# Mutating a nanobody against a Methanomicrobiales HEPN domain-containing protein

Target, the HEPN domain-containing protein: MTDYEEIGDRWIKQAVHDLQIAEKNLSIAGFDSAAFYSHQSVEKLLKGLISVSGRSIPRTHDLERLGVLLECPDEILPDLIDLMGDYQTSRYPDMSEVIPCEYYTEAIARDRIRKAQKIFAVLLYPDGSNP

Starting nanobody, numbered sequentially along the chain: QVQLQESGGGLVQAGGSLRLSCAAAGRTSSIDFMGWFRQAPGKEREFVGTMDLFGGITYYADSVKGRFIISRDNAKNTVYLQMNSLKPEDTAVYYCAAVVLSAGGGPVRAYWGQGTQVTVSS

Predicted starting complex, target first:
């Protein structure tokens, strides 16, 4: 096992944890945090998969760029793009006209979690491996 | 190589319960995650839930959260899906999947079972 594989394994396991944290934040009405952790879980998953494939982890938060590097299926690229805004919008009260705790609703948070879950299912469980 | 076999499917009335089993054989010590998917007729396969076998962390699709529970029996290399409060919408073929992250320098490997039918009547 290479260092890249071991590093990637750690990133992917943390990504799964971050998704669980997003779901827990939803249950306590932490909708901005749920959106943030939805983004973070996907970022970590993409970075972990790049590392498992034997490549160094890029120093970017751009989910679209990470998805392109992984040659992700077209079906999840729109979801990656949709999640990209949540990195800044969920963290920085001066990056949009509405502060994060007022912008993010339950419906928005649930939507972001659904998108993250879809991305995980497509990327962690590749369909073409069935013998 | 990992081989998976689902069992425990059947017919159940709405509101009932059913427990699916997924027995893993082969190089089972290398499995990092085990999960459940389902596919209703004419629909794409959808995610149900997954478990990190090292730490026991689980997460579930919103449609089943609070009703379905993934558990494991380490002694038998078996993962279970306990399905409670079943609805007709849960009717599907249920598939078990196993993921090996570090497969000796190759890409992530997923292994799939052949599926077990669950039918929930109203």
């Amino acid at each position: 096992m290479t260092d890249y594989e071991e590093i990637g394994d750690r990133w992917i396991k943390q990504a799964v944890h971050d998704l669980q944290i997003a779901e827990k934040n939803l249950s306590i009405a932490g909708f901005d945090s749920a959106a943030f952790y939805s983004h973070q879980s996907v970022e970590k998953l993409l970075k972990g998969l790049i590392s498992v494939s034997g490549r160094s982890i890029p120093r970017t938060h751009d989910l679209e760029r990470l998805g392109v590097l992984l040659e992700c299926p077209d079906e999840i690229l729109p979801d990656l793009i949709d999640l990209m805004g949540d990195y800044q919008t969920s963290r920085y009260p001066d990056m949009s006209e509405v502060i994060p705790c007022e912008y993010y609703t339950e419906a928005i948070a649930r939507d972001r979690i659904r998108k993250a879950q879809k991305i995980f299912a497509v990327l962690l469980y590749p369909d073409g491996s069935n013998p | 190589q990992v081989q998976l076999q689902e069992s425990g499917g059947g017919l159940v009335q709405a509101g009932g319960s059913l427990r699916l089993s997924c027995a893993a054989a082969g190089r089972t010590s290398s499995i990092d995650f085990m999960g459940w998917f389902r596919q209703a007729p004419g629909k794409e396969r959808e995610f149900v839930g997954t478990m990190d076998l090292f730490g026991g962390i689980t997460y579930y699709a919103d449609s089943v959260k609070g009703r379905f529970i993934i558990s494991r029996d380490n002694a038998k290399n078996t993962v279970y899906l306990q399905m409670n409060s079943l609805k007709p919408e849960d009717t599907a073929v249920y598939y078990c999947a196993a993921v090996v992250l570090s497969a000796g320098g190759g890409p992530v490997r997923a292994y799939w079972g052949q599926g077990t039918q669950v039918t929930v009547s109203s």

All structures and binding effects here are model predictions, so experiments might show something different.

## 1. F33H and V108A

It seems from the prediction that F33H and V108A, when placed in the starting design, are unfavorable to binding. In CDR1, F33 rests against the target's I12 and V16, while V108 in CDR3 only brushes target L49, V52, L124 and P126. The mutant has no reliable pose. Both mutations take away hydrophobic surface, so either could be responsible.

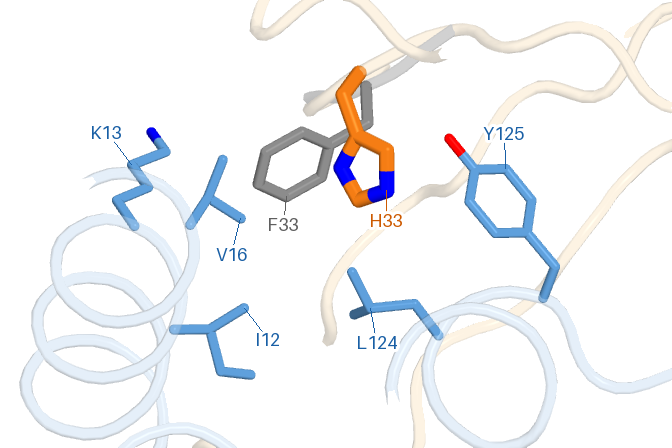
F33H overlaid on the earlier pose near target I12, V16 and L124, with the old side chain gray, the new one orange and target residues blue. Dashes in these pictures mark polar contacts in a single prediction; the text follows the consensus of the predictions, so the two can differ.

## 2. F54R

Given F54R, the mutant is expected to fall short of the running best in binding the target. F54, in CDR2, makes only glancing contact with target K13. An arginine there might be repelled by that lysine, but the mutant cannot be placed with confidence, so this is a guess.

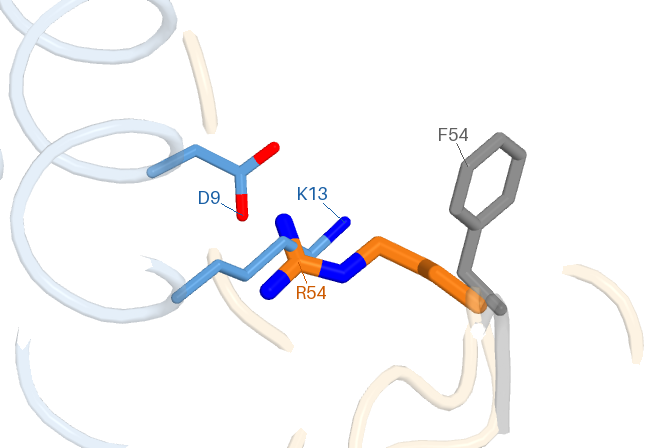
F54R superimposed on the earlier pose, beside target D9 and K13.

## 3. F33Y and G105R

As far as predicted binding goes, combining F33Y and G105R is detrimental. Tyrosine adds a hydroxyl to the ring that meets target I12 and V16. Arginine replaces a flexible CDR3 glycine whose backbone hydrogen-bonds to target E5. No dependable pose emerges, and the two effects cannot be separated.

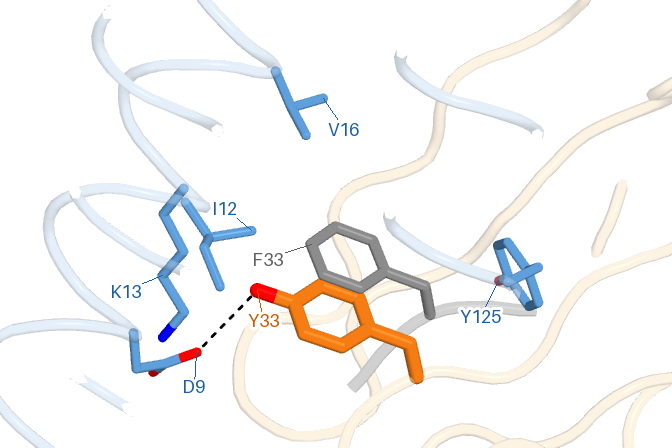
F33Y with target D9, I12, K13, V16 and Y125.

## 4. M34S and A97Y

When the mutant with M34S and A97Y is examined for binding, the predicted result is a loss relative to the running best. M34 in CDR1 grazes target Y125, and A97 in CDR3 sits against that same ring. The new pose is uncertain. A tyrosine may crowd Y125, or losing the methionine, which normally points into a nanobody's core, may unsettle CDR1.

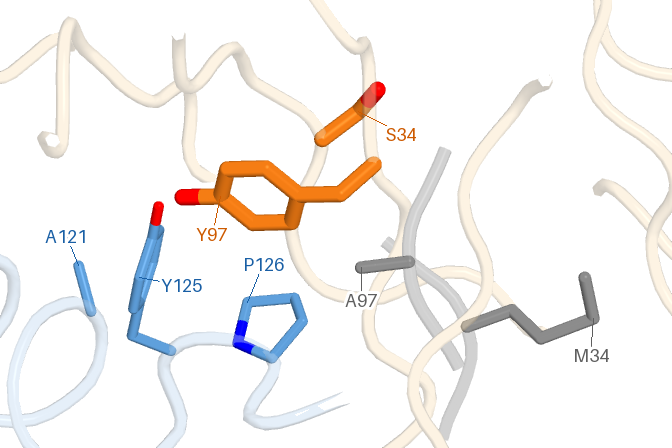
A97Y and M34S near target A121, Y125 and P126.

## 5. V99S

For the V99S mutant, the modelled interface binds far better. V99, in CDR3, offers only nonpolar contact with target Y125. Serine keeps touching that ring and adds a hydrogen bond to the backbone of target L124, so a small polar group probably satisfies a backbone atom that valine cannot.

Elsewhere, binder F54, I57 and V108 settle against target K13, V16 and L124 respectively, while binder D32 loses its salt bridge to K13. V99S is carried forward.

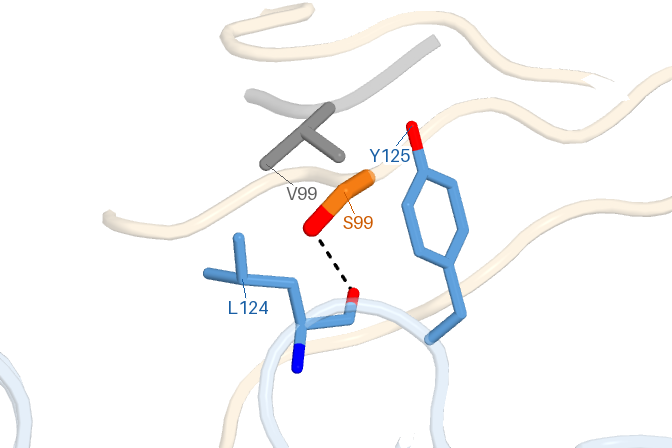
V99S beside target L124 and Y125.

## 6. F33A

F33A is likely a large setback for predicted binding. In the running best, F33 spans target I12, V16 and L124, whereas alanine just skims L124 and Y125. New contacts elsewhere, including a salt bridge from binder D62 to target R114, do not compensate. The simplest inference is that this hydrophobic patch needs covering, and a methyl group is too short.

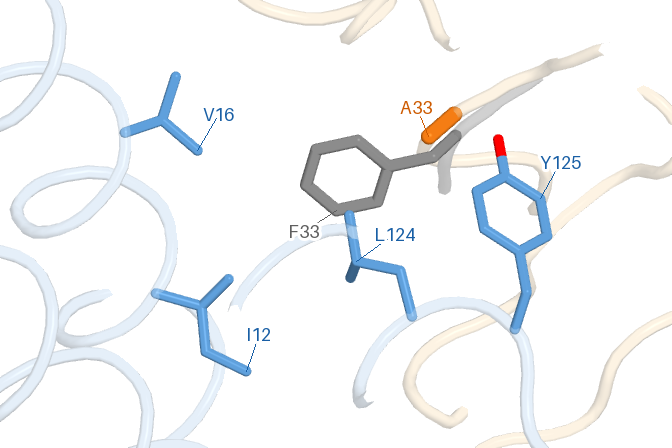
F33A among target I12, V16, L124 and Y125.

## 7. M34S and L101F

It seems that M34S and L101F, when placed in the running best, are very unfavorable to predicted binding. By now the backbone of M34 hydrogen-bonds to target Y125, and L101 in CDR3 leans on target I12. The mutant yields no trustworthy pose. M34S has now appeared in two losing pairs, which makes it a suspect without proving the case.

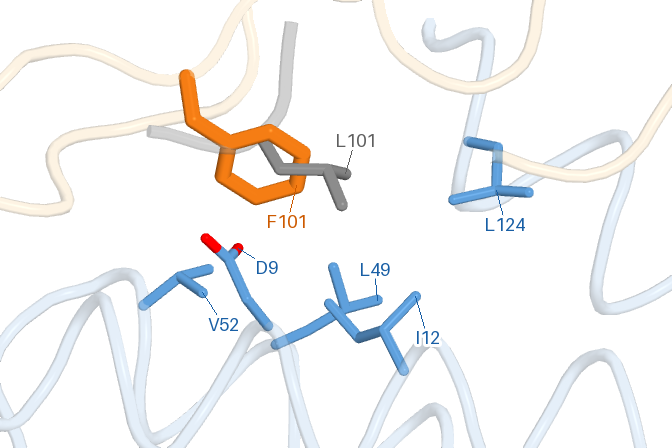
L101F overlaid on the earlier pose, with target D9, I12, L49, V52 and L124.

## 8. D32K

Given D32K, the mutant is expected to surpass the running best in binding the target. D32 in CDR1 sits near target D9, negative against negative, and its earlier salt bridge to target K13 is already gone. Lysine turns that repulsion into a salt bridge with D9, which plausibly explains the gain. Binder D52 also comes against target V16, and binder F54 against D9. D32K joins V99S in the running best.

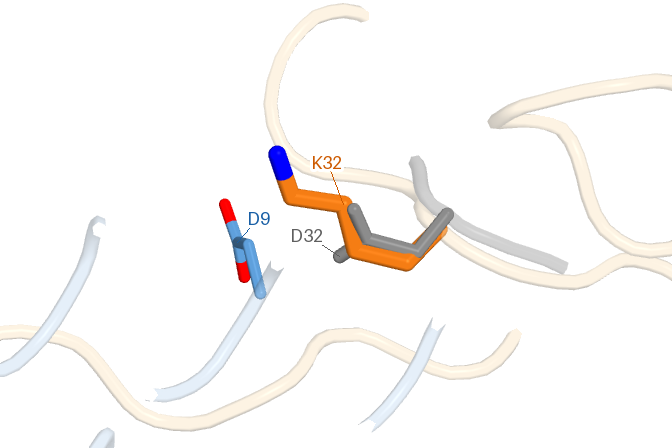
D32K next to target D9.

## 9. F33L and D52V

As far as computed binding goes, pairing F33L with D52V is beneficial. Leucine at 33 keeps target L124 but gives up I12 and V16. In CDR2, the binder's D52 had been holding a charge against target V16, and the valine replacing it contacts target I12, K13 and V16. The patch thus stays covered, with the job apparently shared between two aliphatic side chains.

Binder K32 gains a salt bridge to target E5, while binder F47, S99 and L101 lose their packing against target A121, L124 and I12 respectively. Neither mutation is tested alone, so the credit belongs to the pair, and both are kept.

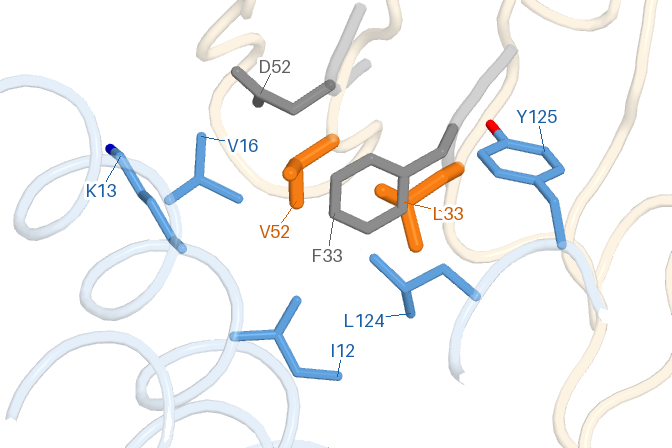
F33L and D52V with target I12, K13, V16, L124 and Y125.

## 10. G35S and G104A

Examined for binding, the mutant with G35S and G104A shows a large predicted loss relative to the running best. The backbone of G35 in CDR1 hydrogen-bonds to target Y125, but serine leaves only a faint contact, and binder S99 also loses its hold on that ring. In CDR3, position 104 goes from brushing target S53 to no lasting contact. Disturbing the fit around Y125 looks the likelier cause, though G104A may contribute.

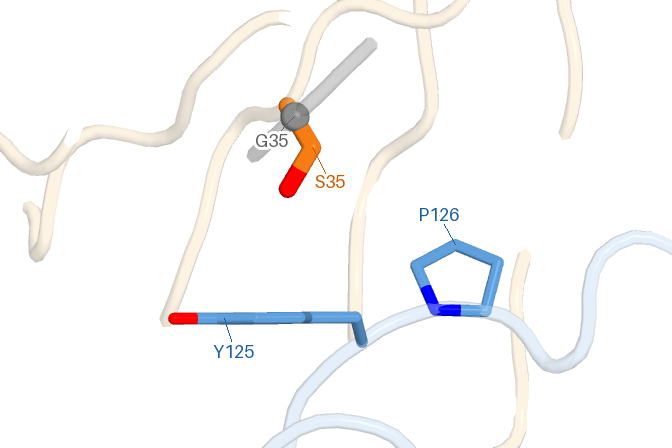
G35S near target Y125 and P126.

## 11. G105I

For the G105I mutant, the modelled interface binds about the same. G105 now only grazes target S53, and isoleucine finds no steady partner. A new backbone-to-backbone hydrogen bond from binder A103 to target V52 brings no evident benefit. Position 105 appears to lie outside the important surface, and the running best keeps its glycine.

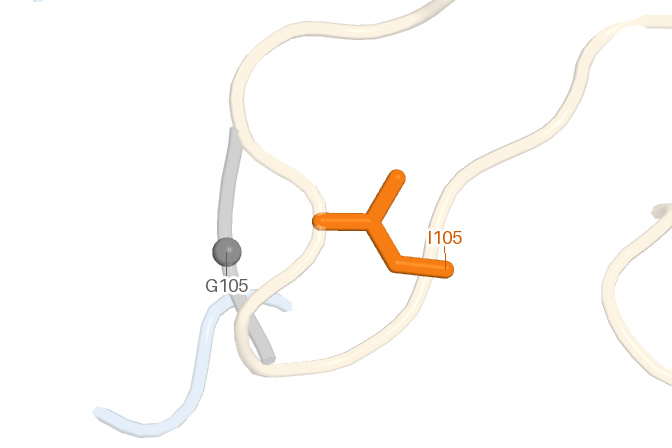
G105I with the old binder laid onto the new pose, and no target residue close enough to draw.

## 12. I57V

I57V is likely a wash for predicted binding. I57 in CDR2 lies along target K13, V16, H17 and Q20. Valine, shorter by one carbon, keeps all but Q20, which suggests that the extra reach adds little. The running best retains isoleucine.

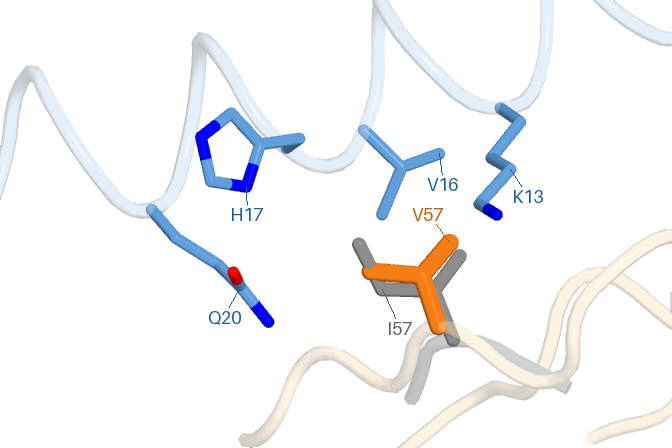
I57V against target K13, V16, H17 and Q20.

## 13. L101F

It seems that L101F, when placed alone in the running best, is inconsequential for predicted binding. L101 now contacts target L49 and V52, and phenylalanine extends that to I12 and L124. More contact does not automatically mean a better design, and leucine stays. This also points toward M34S as the trouble in mutant 7, although the background has changed since then.

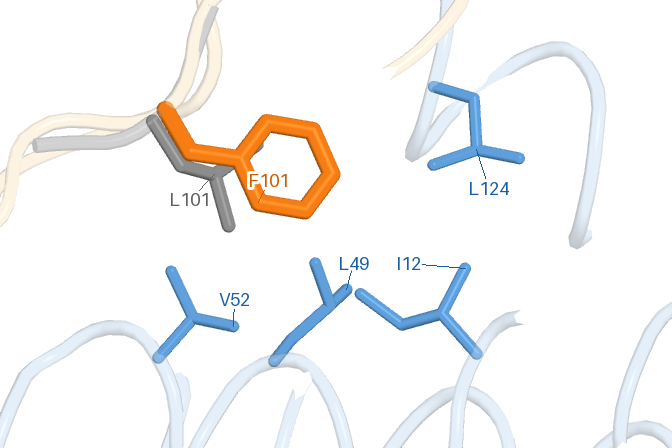
L101F among target I12, L49, V52 and L124.

## 14. G55Y

Given G55Y, the mutant is expected to bind the target less well than the running best. G55 in CDR2 hardly reaches target K13, while tyrosine lies across D9, R10 and K13. However, binder F54 loses target D9 and R10, and binder V52 loses target V16. The new ring appears to displace neighbors that were already well seated, so it is not kept.

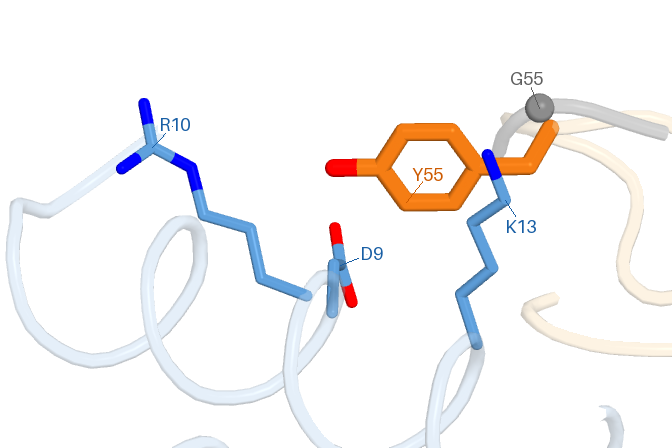
G55Y beside target D9, R10 and K13.

## 15. G35I and A110N

As far as predicted binding goes, G35I together with A110N is highly detrimental. G35 supplies its backbone hydrogen bond to target Y125. A110 in CDR3 nestles against target Y125 and P126, and its backbone hydrogen-bonds to S129. The mutant's placement is too uncertain to read contacts from. Both mutations add bulk around Y125, so crowding is plausible, but neither can be singled out.

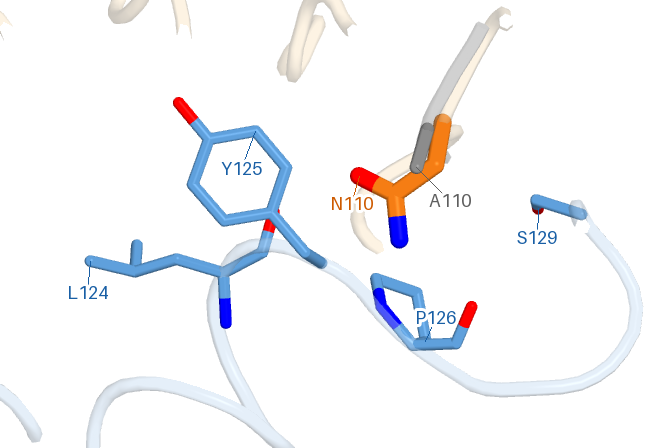
A110N superimposed on the earlier pose, near target L124, Y125, P126 and S129.

## 16. S99L

Binding to the target is examined for the S99L mutant, and the computed result is a loss relative to the running best. Leucine touches target L124 but gives up serine's hydrogen bond to its backbone and the contact with Y125. Binder L101 also leaves target L49, and binder V108 leaves L124, despite some new contacts elsewhere. Serine has now outperformed both valine and leucine, suggesting that this spot rewards a small hydrogen-bonding side chain.

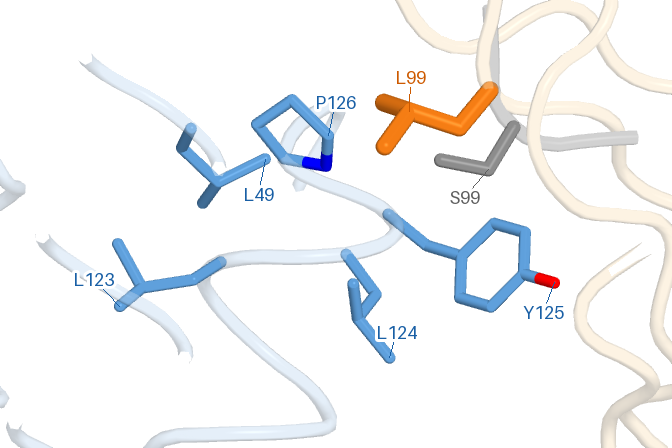
S99L with target L49, L123, L124, Y125 and P126.

## The best design overall

The best design is mutant 9, carrying D32K, F33L, D52V and V99S. It is predicted to bind far better than the starting nanobody, and its interface is modelled with confidence.

Its sequence: QVQLQESGGGLVQAGGSLRLSCAAAGRTSSIKLMGWFRQAPGKEREFVGTMVLFGGITYYADSVKGRFIISRDNAKNTVYLQMNSLKPEDTAVYYCAASVLSAGGGPVRAYWGQGTQVTVSS

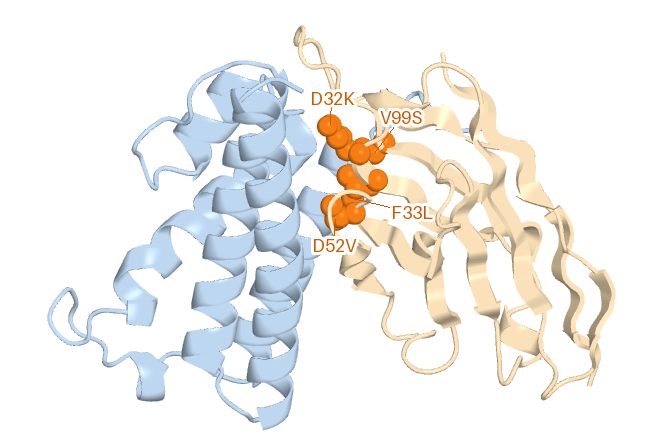
The final complex, with the target pale blue, the binder pale orange and the side chains that differ from the start as orange spheres.

## What this target wants from a binder

The predictions favor a close fit around target Y125, which is held by binder G35, F37, T50, A97, S99 and A110. Serine is preferred at binder position 99, where it can hydrogen-bond to the backbone of target L124. Keeping binder 35, 97 and 110 small and retaining M34 looks safest, though those positions were only changed in pairs.

They also favor hydrophobic cover for target I12, V16 and L124, best supplied here by binder L33 and V52 together, and a positive charge at binder 32 facing target E5 and D9. Binder F54 lies against target D9, R10 and K13, while binder Y59 and K65 make polar contacts with target E23 that no mutant tests directly.

There is modelled latitude for isoleucine or valine at binder 57, leucine or phenylalanine at 101, and glycine or isoleucine at 105. The predictions argue against aspartate at binder 32, alanine at 33, arginine at 54, a bulky ring at 55, and valine or leucine at 99.